# Mutating a minibinder against an ABC transporter substrate-binding protein

The surface covered by this binder ran from a group of strands, across a loop bearing both acidic and hydrophobic side chains, to a set of helices offering leucines, a tyrosine and several polar groups. It belonged to an ABC transporter substrate-binding protein from Verrucomicrobiota, and the sequence used may represent just one domain.

Target sequence: MNRRPFIALILAAPLLTHGAAADEAQATLRSTIDEVLGIANGASSRSALASSARSVLQRRVSFETMTRRAVGVGWKQFSSAQQAKATDLFTTLVIRTYSNKFTPGQTATIDYKAATNPASGRVDVPTTLVYKGSRYSVIYRMEQIGGWRIADVVIEGVSLVANYRSQLDASFKQGGAEAVIRSLEQSVSRPS

Starting sequence of the 64-residue minibinder: SAKEKLIALLKKMQNTSDPEEAKRIHREMVQLLRANDDDDDDDDDEVRSLFNIFVGPPFFFFDQ

Predicted complex (target, then binder):
Amino acid sequence: MNRRPFIALILAAPLLTHGAAADEAQATLRSTIDEVLGIANGASSRSALASSARSVLQRRVSFETMTRRAVGVGWKQFSSAQQAKATDLFTTLVIRTYSNKFTPGQTATIDYKAATNPASGRVDVPTTLVYKGSRYSVIYRMEQIGGWRIADVVIEGVSLVANYRSQLDASFKQGGAEAVIRSLEQSVSRPS
Amino acid sequence: SAKEKLIALLKKMQNTSDPEEAKRIHREMVQLLRANDDDDDDDDDEVRSLFNIFVGPPFFFFDQ
Repeated sequence: MNRRPFIALILAAPLLTHGAAADEAQATLRSTIDEVLGIANGASSRSALASSARSVLQRRVSFETMTRRAVGVGWKQFSSAQQAKATDLFTTLVIRTYSNKFTPGQTATIDYKAATNPASGRVDVPTTLVYKGSRYSVIYRMEQIGGWRIADVVIEGVSLVANYRSQLDASFKQGGAEAVIRSLEQSVSRPS
Repeated sequence: SAKEKLIALLKKMQNTSDPEEAKRIHREMVQLLRANDDDDDDDDDEVRSLFNIFVGPPFFFFDQ
């Protein structure tokens, strides 16, 4: 909270930028969501939606960060090739899961709430998603990773990354990086 | 409500690393879905959507 706003215009540029990171992250999120919703509204099928949205999401979501955190401490034991494979499989799984929730041509409304800045380079953007008459509380956790990117999605208080972590940690304990990759491959192959 | 029950089960699942406990919680969530599919309550669509996001295709414990 800035107690001396008239001084902040002259000498307190760091104090003025405190809210600027939150605004910039929210603007990036809005632009990302608008682009994805535009794709969803024009898509002829869920497969077309998933394919078209993937290129936007790979620029605006840090799937490497999400996958690394979902795997947890075992990530350091993955080779670079295993890390890339796991990230690609996780990306495919997440994009398919979300695209299966949208009917092509249906509209969604996002109500953006005030962003918070819990740490340097981290901004949380709370939203309400309204889709097909249902309301969802969704918090986007943004991080500055070569630009602002989505690093986690918290839906109704449940973190996507944390939910995957408890399951993938068990796979890692059973058979290391190979077991994690096999688990992801099997999930990607599963219908629906 | 069914939504609140599902959210509680999801949080319980993400706090366990025991595959047998996770399978038990998963069965409880499936039973919750089936019971609410028989109701005329519109909350059933939200419950199914949340289940599918966190558990359906992503539930890895079935492969162990």

All structures and binding effects described here were inferred by computation, and none was measured.

At the outset, the binder's first and third helices lay against the target segment around Ile155, Glu156 and Val158. Its phenylalanine-rich tail reached across the target's helices to Arg190. Each mutant was made from, and compared with, the best design so far, called the parent sequence. Mutations always refer to the binder.

## 1. p.Phe54Ala + p.Phe60Trp

With p.Phe54Ala + p.Phe60Trp, predicted binding deteriorated relative to the parent sequence. Binder Phe54 had nestled among target Ile155, Val158, Leu160 and Asn163, while binder Phe60 had lain in a patch including target Leu93, Leu168 and Leu184. The mutant could not be placed reliably. Removing one ring or enlarging the other may have spoiled the fit, and neither change was kept.

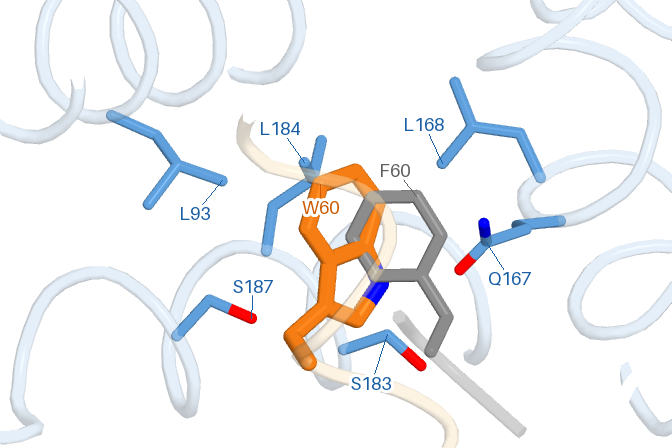
The p.Phe60Trp site, with the old side chain gray, the new one orange, and target residues, including Leu93, Leu168 and Leu184, blue. Only one of the repeated predictions is pictured each time, with dashes for its possible hydrogen bonds; the discussion ignores those that don't recur across predictions.

## 2. p.Phe59Tyr + p.Asp63Ala

For p.Phe59Tyr + p.Asp63Ala, the prediction was no real difference. Binder Ala63 gave up the aspartate's salt bridge to target Arg190 and rested against target Gln186. Binder Tyr59 exchanged packing on target Gln167 for a backbone hydrogen bond to Arg190, and binder Ser49 gained a hydrogen bond to target Lys101. Gains and losses perhaps cancelled, and the parent sequence stayed.

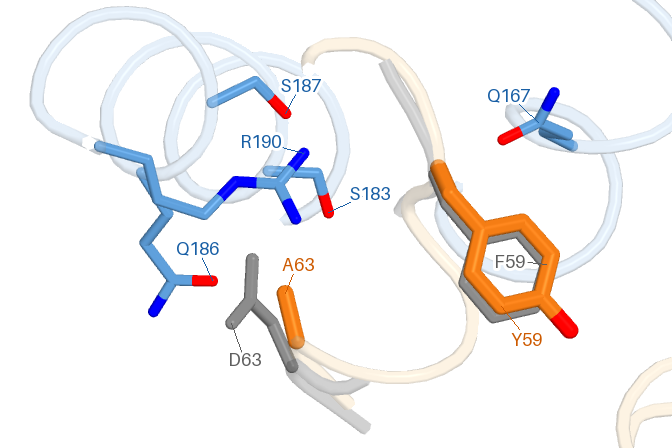
The p.Phe59Tyr + p.Asp63Ala sites beside target Gln167, Gln186 and Arg190.

## 3. p.Lys3His + p.Leu10Met

The binder with p.Lys3His + p.Leu10Met was expected to bind far less tightly than the parent sequence, and was dropped. In its first helix, Lys3 had formed a salt bridge with target Glu156, and Leu10 had touched target Val158. Histidine, shorter and mostly neutral, would probably pair less well with glutamate, but no dependable model emerged, and methionine may have contributed too.

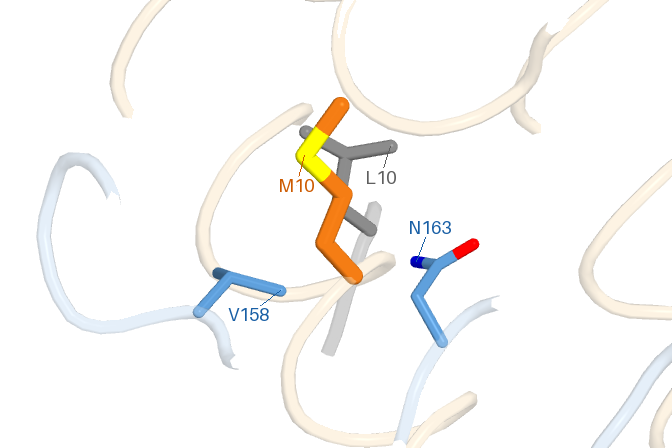
The p.Leu10Met site with target Val158 and Asn163.

## 4. p.Lys3His + p.Ile7Val + p.Met13Ile + p.Phe60Val

The p.Lys3His + p.Ile7Val + p.Met13Ile + p.Phe60Val variant was computed to engage the target less strongly than the parent sequence did. Binder Lys3 and Ile7 had both leaned on target Glu156, whereas binder Met13 had only grazed target Ser166. Shorter side chains here and at binder position 60 might have loosened the contact, but the bound arrangement was uncertain. All four were discarded.

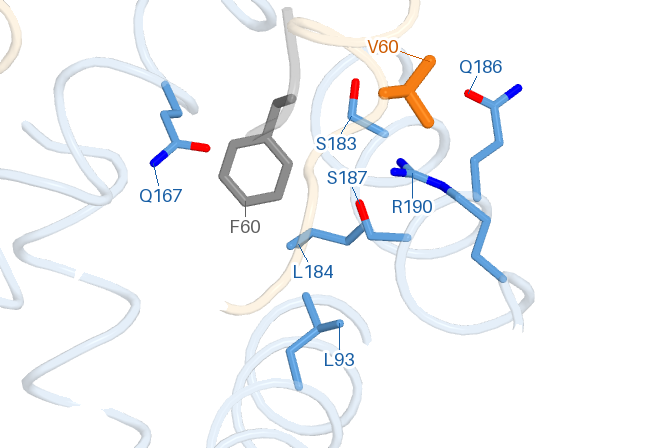
The p.Phe60Val site near target Leu93, Leu184 and Ser187.

## 5. p.Glu46Asp + p.Asn52Asp + p.Phe59Leu

With p.Glu46Asp + p.Asn52Asp + p.Phe59Leu, modelled binding held about steady. Binder Asp46 hydrogen-bonded to target Ser134 and Tyr136, where glutamate had packed. Binder Asp52 turned a glancing contact with target Lys101 into a salt bridge, and binder Leu59 met target Tyr164 and Leu184 instead of Gln167. However, binder Pro57 lost its backbone hydrogen bonds to target Ser187 and Arg190, possibly offsetting the gains. The parent sequence was retained.

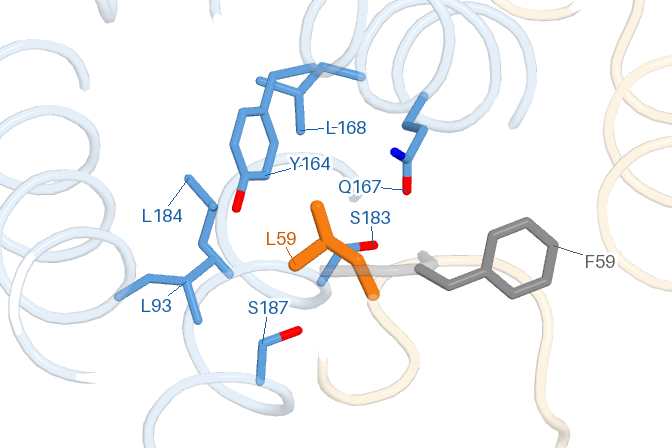
The p.Phe59Leu site among target Tyr164, Gln167 and Leu184.

## 6. p.Leu50Gln + p.Phe61Tyr

For p.Leu50Gln + p.Phe61Tyr, the computed verdict was much worse binding, and the pair was set aside. Binder Leu50 had rested against target Glu156, and binder Phe61 against target Ala170. Both replacements added polar groups, which are costly to bury without a hydrogen-bond partner. That is a plausible explanation, though there was no trustworthy complex to check it against.

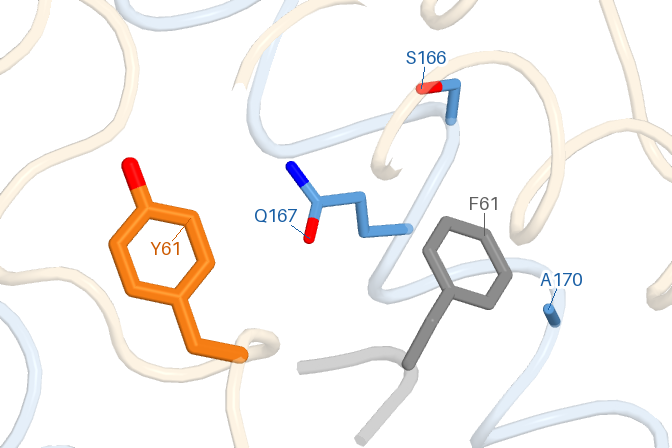
The p.Phe61Tyr site, overlaid on the parent's pose, with target Ser166, Gln167 and Ala170.

## 7. p.Glu46Arg + p.Phe54Leu

A binder carrying p.Glu46Arg + p.Phe54Leu was predicted to hold the target less firmly than the parent sequence. Arginine reversed the binder's charge beside target Ser134 and Tyr136. Leucine kept binder position 54 hydrophobic but lacked the broad ring that had covered target Ile155, Val158 and Leu160. Either could have mattered, the new contacts remained unresolved, and neither mutation went forward.

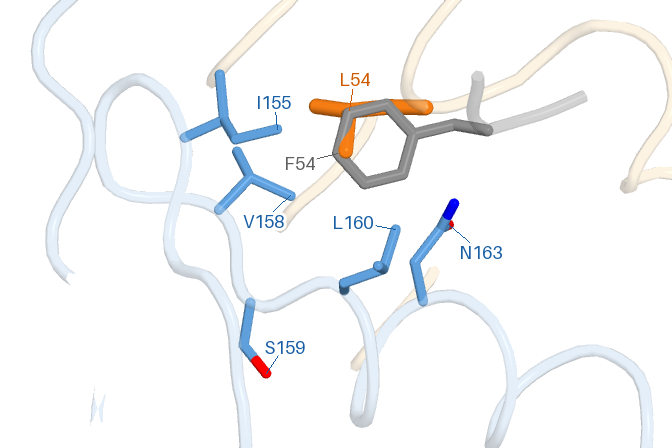
The p.Phe54Leu site facing target Ile155, Val158, Leu160 and Asn163.

## 8. p.Leu10Trp + p.Phe60Gln

In the calculations, the p.Leu10Trp + p.Phe60Gln variant engaged the target far more weakly than the parent sequence did. Tryptophan may have been too bulky for the spot where binder Leu10 met target Val158, while glutamine replaced a ring that had lain among the target's helical leucines. No convincing binding geometry was found, and the two effects could not be separated. Both mutations were rejected.

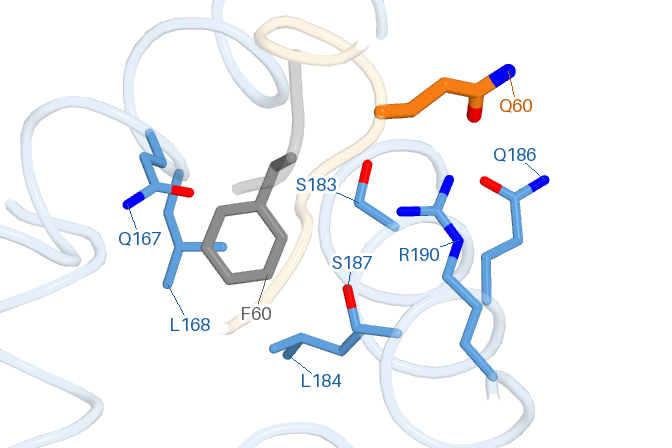
The p.Phe60Gln site beside target Gln167, Leu168 and Leu184.

## 9. p.Ile7Gln + p.Ser17Glu + p.Arg48Gln + p.Phe61Asp

With p.Ile7Gln + p.Ser17Glu + p.Arg48Gln + p.Phe61Asp, predicted binding declined, so the parent sequence stood. Binder Ile7 and Phe61 had supplied nonpolar contacts to target Glu156 and Ala170, respectively. Binder Ser17 had merely brushed target Lys173, and binder Arg48 had no lasting partner. Lost packing or extra negative charge on an already acidic binder could have been responsible, although the mutant's position was unclear.

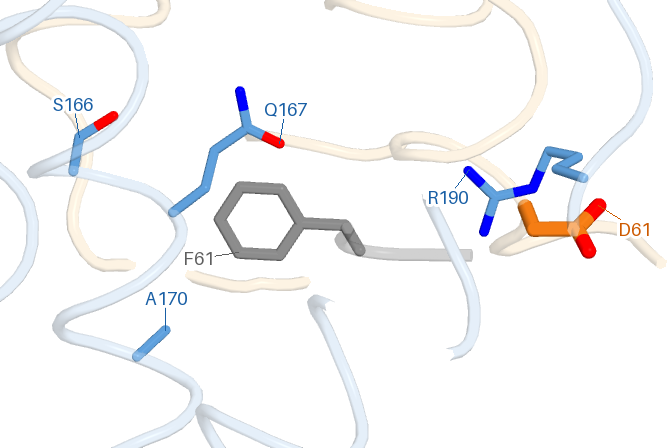
The p.Phe61Asp site, overlaid on the parent's pose, near target Gln167, Ala170 and Arg190.

## 10. p.Asn52Tyr + p.Phe61Ile

For p.Asn52Tyr + p.Phe61Ile, the modelled result was essentially a tie. Binder Tyr52 reached farther than asparagine, lying against target Thr97, Asn100 and Lys101 and hydrogen-bonding to Asn100. Binder Ile61 touched target Gln167 in place of Ala170, which binder Pro19 now contacted. The added contacts did not explain the flat result, and the parent sequence was unchanged.

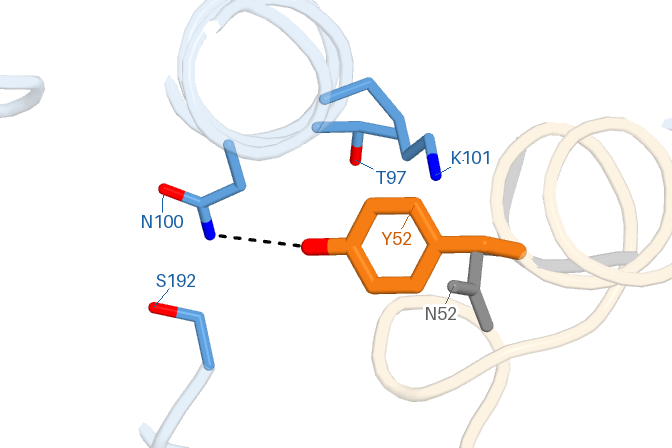
The p.Asn52Tyr site with target Thr97, Asn100 and Lys101.

## 11. p.Gln14Asn + p.Thr16Gln + p.Leu50Asn + p.Phe54Thr

The binder with p.Gln14Asn + p.Thr16Gln + p.Leu50Asn + p.Phe54Thr was expected to bind much more weakly than the parent sequence, and was not kept. Binder Gln14 had contacted target Ala162, and binder Thr16 had scarcely reached target Ser166. Binder Leu50 and Phe54, a helical turn apart, had presented a hydrophobic face to target Ile155, Glu156 and Val158. Small polar replacements probably eroded that face, but no reliable structure confirmed it.

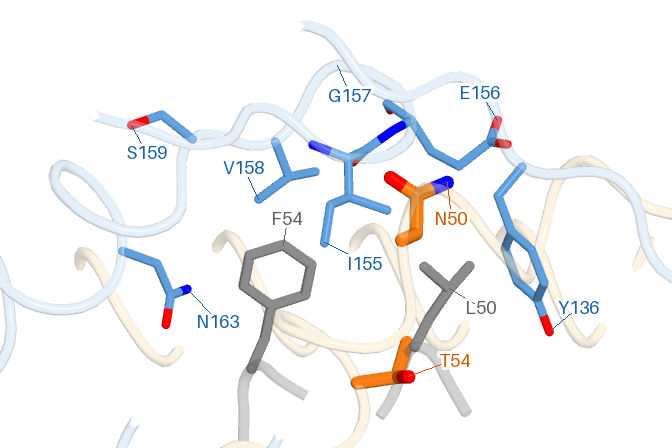
The p.Phe54Thr + p.Leu50Asn sites, overlaid on the parent's pose, with target Ile155, Glu156 and Val158.

## 12. p.Asp45Leu + p.Ser49Tyr + p.Leu50Arg

The p.Asp45Leu + p.Ser49Tyr + p.Leu50Arg variant was predicted to engage the target far less strongly than the parent sequence did. Binder Asp45 had made no stable contact, and binder Ser49 had only skimmed target Lys101 and Tyr136. Arginine might seem a natural partner for target Glu156, but burying its charge in place of binder Leu50 could have cost more than it returned. Without a well-defined complex the cause stayed open, and all three were dropped.

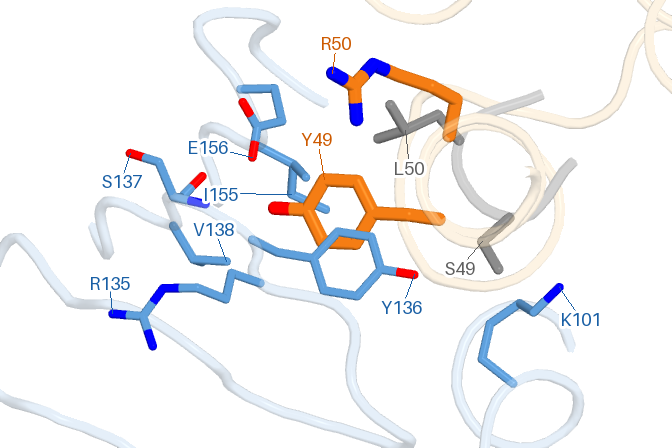
The p.Ser49Tyr + p.Leu50Arg sites, overlaid on the parent's pose, near target Lys101, Tyr136 and Glu156.

## 13. p.Leu10Tyr + p.Asn52Asp + p.Phe60Asn

With p.Leu10Tyr + p.Asn52Asp + p.Phe60Asn, computed binding fell below that of the parent sequence, which remained in place. Binder Asp52 had been tolerated in mutant 5, casting suspicion on the other changes: a larger ring beside target Val158, and a small amide where phenylalanine had met target Leu93, Leu168 and Leu184. The mutant's own contacts could not be established.

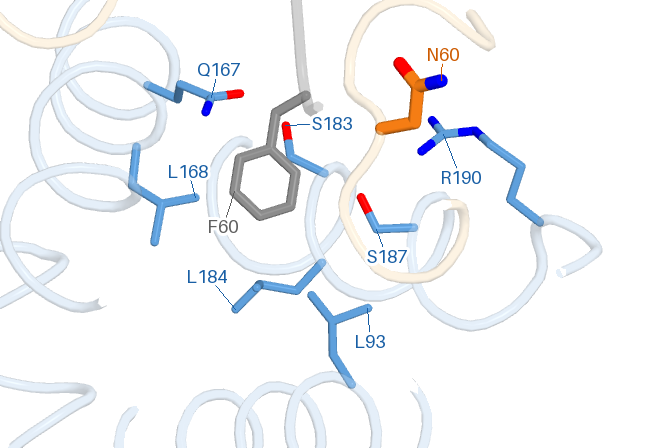
The p.Phe60Asn site, overlaid on the parent's pose, among target Leu93, Leu168 and Leu184.

## 14. p.Leu50Lys + p.Phe60Asn + p.Asp63Gly + p.Gln64Tyr

For p.Leu50Lys + p.Phe60Asn + p.Asp63Gly + p.Gln64Tyr, the prediction was far worse binding, and nothing was carried forward. The binder's tail lost its Phe60 ring and the carboxylate that had paired with target Arg190; binder Gln64 had lacked a steady partner. No secure placement emerged. This was the fourth large setback involving a polar or charged replacement for binder Leu50, though always alongside other mutations.

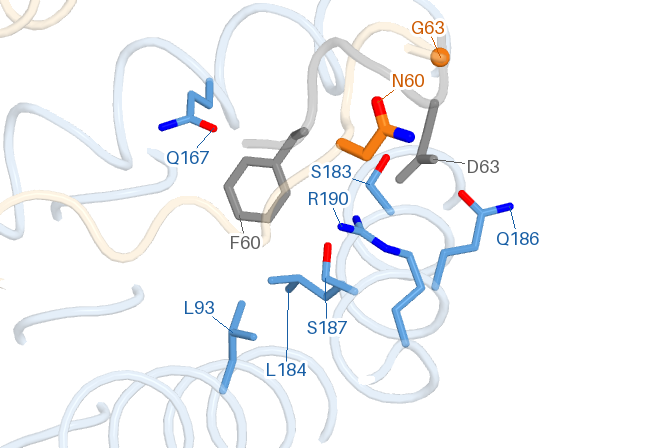
The p.Phe60Asn + p.Asp63Gly sites beside target Leu184, Ser187 and Arg190.

## 15. p.Ser49Phe + p.Phe60Ser + p.Gln64Leu

The binder with p.Ser49Phe + p.Phe60Ser + p.Gln64Leu was expected to bind far more tightly than the parent sequence, and replaced it. Where serine had hardly reached the target, binder Phe49 packed against target Leu129, Tyr131 and Tyr136, a strand surface chemically suited to an aromatic ring. Binder Ser60 and Leu64 made only faint contacts. Binder Pro58 now met target Leu93, and binder Ile53 gained a backbone hydrogen bond to target Tyr98, while binder Pro57 lost those to target Ser187 and Arg190.

The new aromatic packing was a likely contributor, although it was not tested alone. Binder Phe60, despite its extensive contacts, proved dispensable in this combination, which cautions against blaming earlier setbacks simply on its loss.

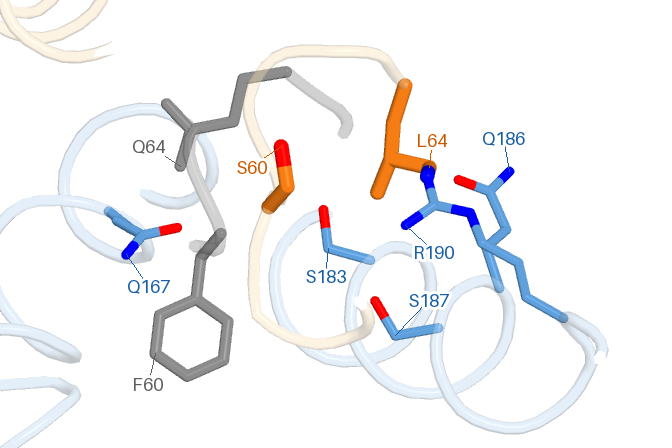
The p.Phe60Ser + p.Gln64Leu sites, with the earlier binder overlaid on this mutant's pose, near target Gln167, Gln186 and Arg190.

## 16. p.Lys3Arg + p.Asn52Glu + p.Val55Met + p.Phe59Ile

As modelled, the p.Lys3Arg + p.Asn52Glu + p.Val55Met + p.Phe59Ile variant engaged the target more strongly than the parent sequence did, and all four mutations were kept. Binder Arg3 preserved the salt bridge to target Glu156, while adding packing on target Tyr136 and a hydrogen bond to the backbone of target Arg135. Binder Glu52 converted simple contact with target Lys101 into a salt bridge.

Binder Ile59 lay against target Tyr164 and Leu168, where phenylalanine had met Leu93, Val94 and Tyr164, and binder Met55 just brushed target Asn163 and Gln167. Better polar pairing may have helped, but the credit belonged to the set.

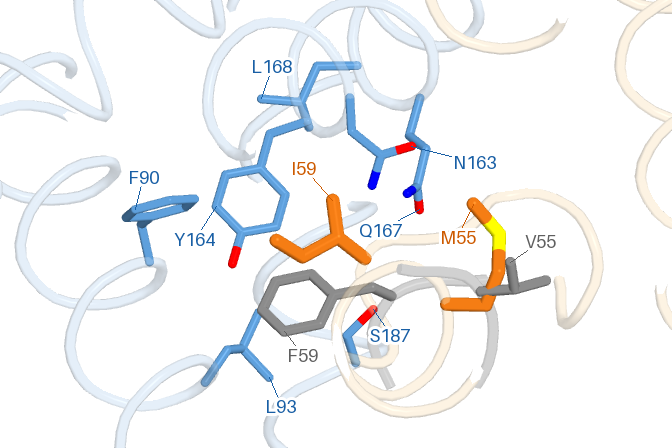
The p.Phe59Ile + p.Val55Met sites with target Asn163, Tyr164, Gln167 and Leu168.

## 17. p.Gln14Met + p.Pro58Arg

With p.Gln14Met + p.Pro58Arg, predicted binding stayed roughly level, and the parent sequence was retained. Binder Met14 still contacted target Val158 and Ala162 and added Asn163, but lost glutamine's hydrogen bond to the backbone of target Ser159. Binder Arg58 gave up proline's packing on target Leu93 and Ser187. It added a backbone hydrogen bond to target Arg190 while bringing the two positive charges close together. These exchanges may have balanced out.

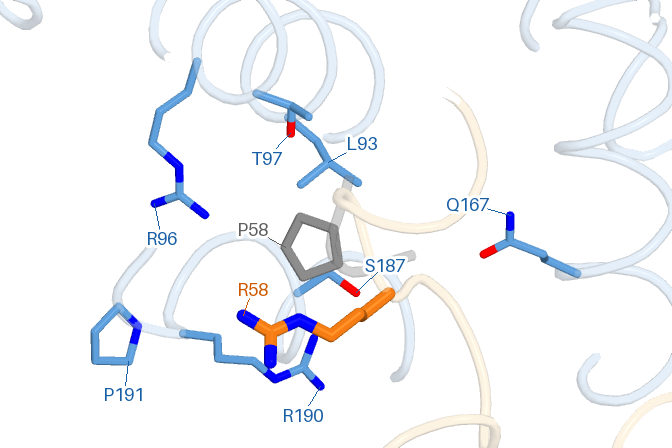
The p.Pro58Arg site near target Leu93, Ser187 and Arg190.

## 18. p.Val47Ala + p.Pro58Arg

For p.Val47Ala + p.Pro58Arg, the computed verdict was better binding, and both were adopted. Binder Arg58 again made backbone hydrogen bonds to target Ser187 and Arg190, despite the nearby like charge. Binder position 47 had no persistent target contact before or after, but its neighbor Glu46 regained packing on target Tyr136 that had been lost in mutant 16. Alanine may have let the third helix settle differently, although the contacts did not clearly explain the gain.

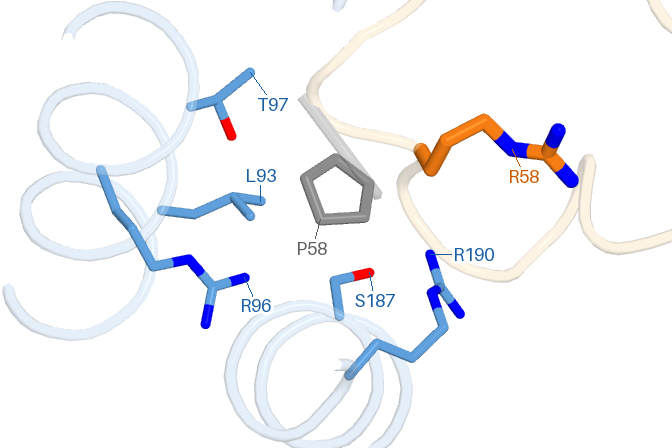
The p.Pro58Arg site with target Arg96, Thr97, Ser187 and Arg190.

## The resulting design

Mutant 18, which also carried the mutations of mutants 15 and 16, was the best overall. It had a confidently modelled interface and was predicted to bind far better than the starting design.

Final sequence: SAREKLIALLKKMQNTSDPEEAKRIHREMVQLLRANDDDDDDDDDEARFLFEIFMGPRISFFDL

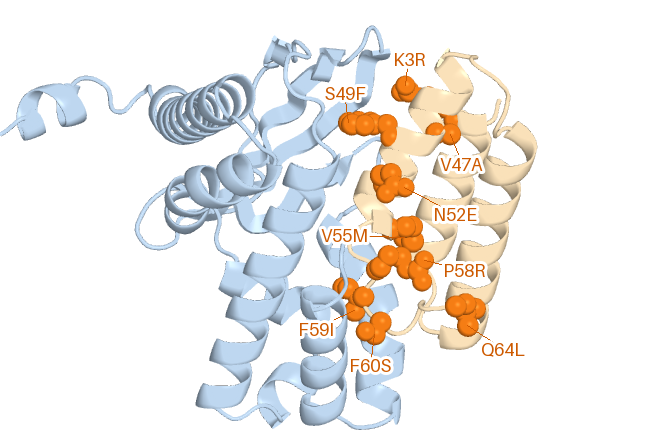
The whole final complex, with the target pale blue, the binder pale orange, and side chains that differ from the start as orange spheres.

## What this target wants from a binder

The predictions favored a hydrophobic face on the binder's third helix: an aromatic Phe49 against target Tyr131 and Tyr136, aliphatic Leu50 and Ile53 beside it, and Phe54 over target Ile155, Val158 and Leu160. A ring at position 49 was no guarantee, since tyrosine there belonged to a much poorer mutant. In the binder's first helix, Ile7 and Leu10 covered target Glu156 and Val158.

Around this core, the favored design used complementary charges, pairing binder Arg3, Glu52 and Asp63 with target Glu156, Lys101 and Arg190, respectively. Its tail combined backbone hydrogen bonds with nonpolar contacts from Pro57, Ile59 and Phe61, and needed no ring at position 60.

The predictions disfavored binders with polar or charged residues at position 50, smaller ones at 54, methionine or aromatic rings at 10, or histidine at 3. Because each came with other mutations, these are patterns to avoid rather than isolated causes.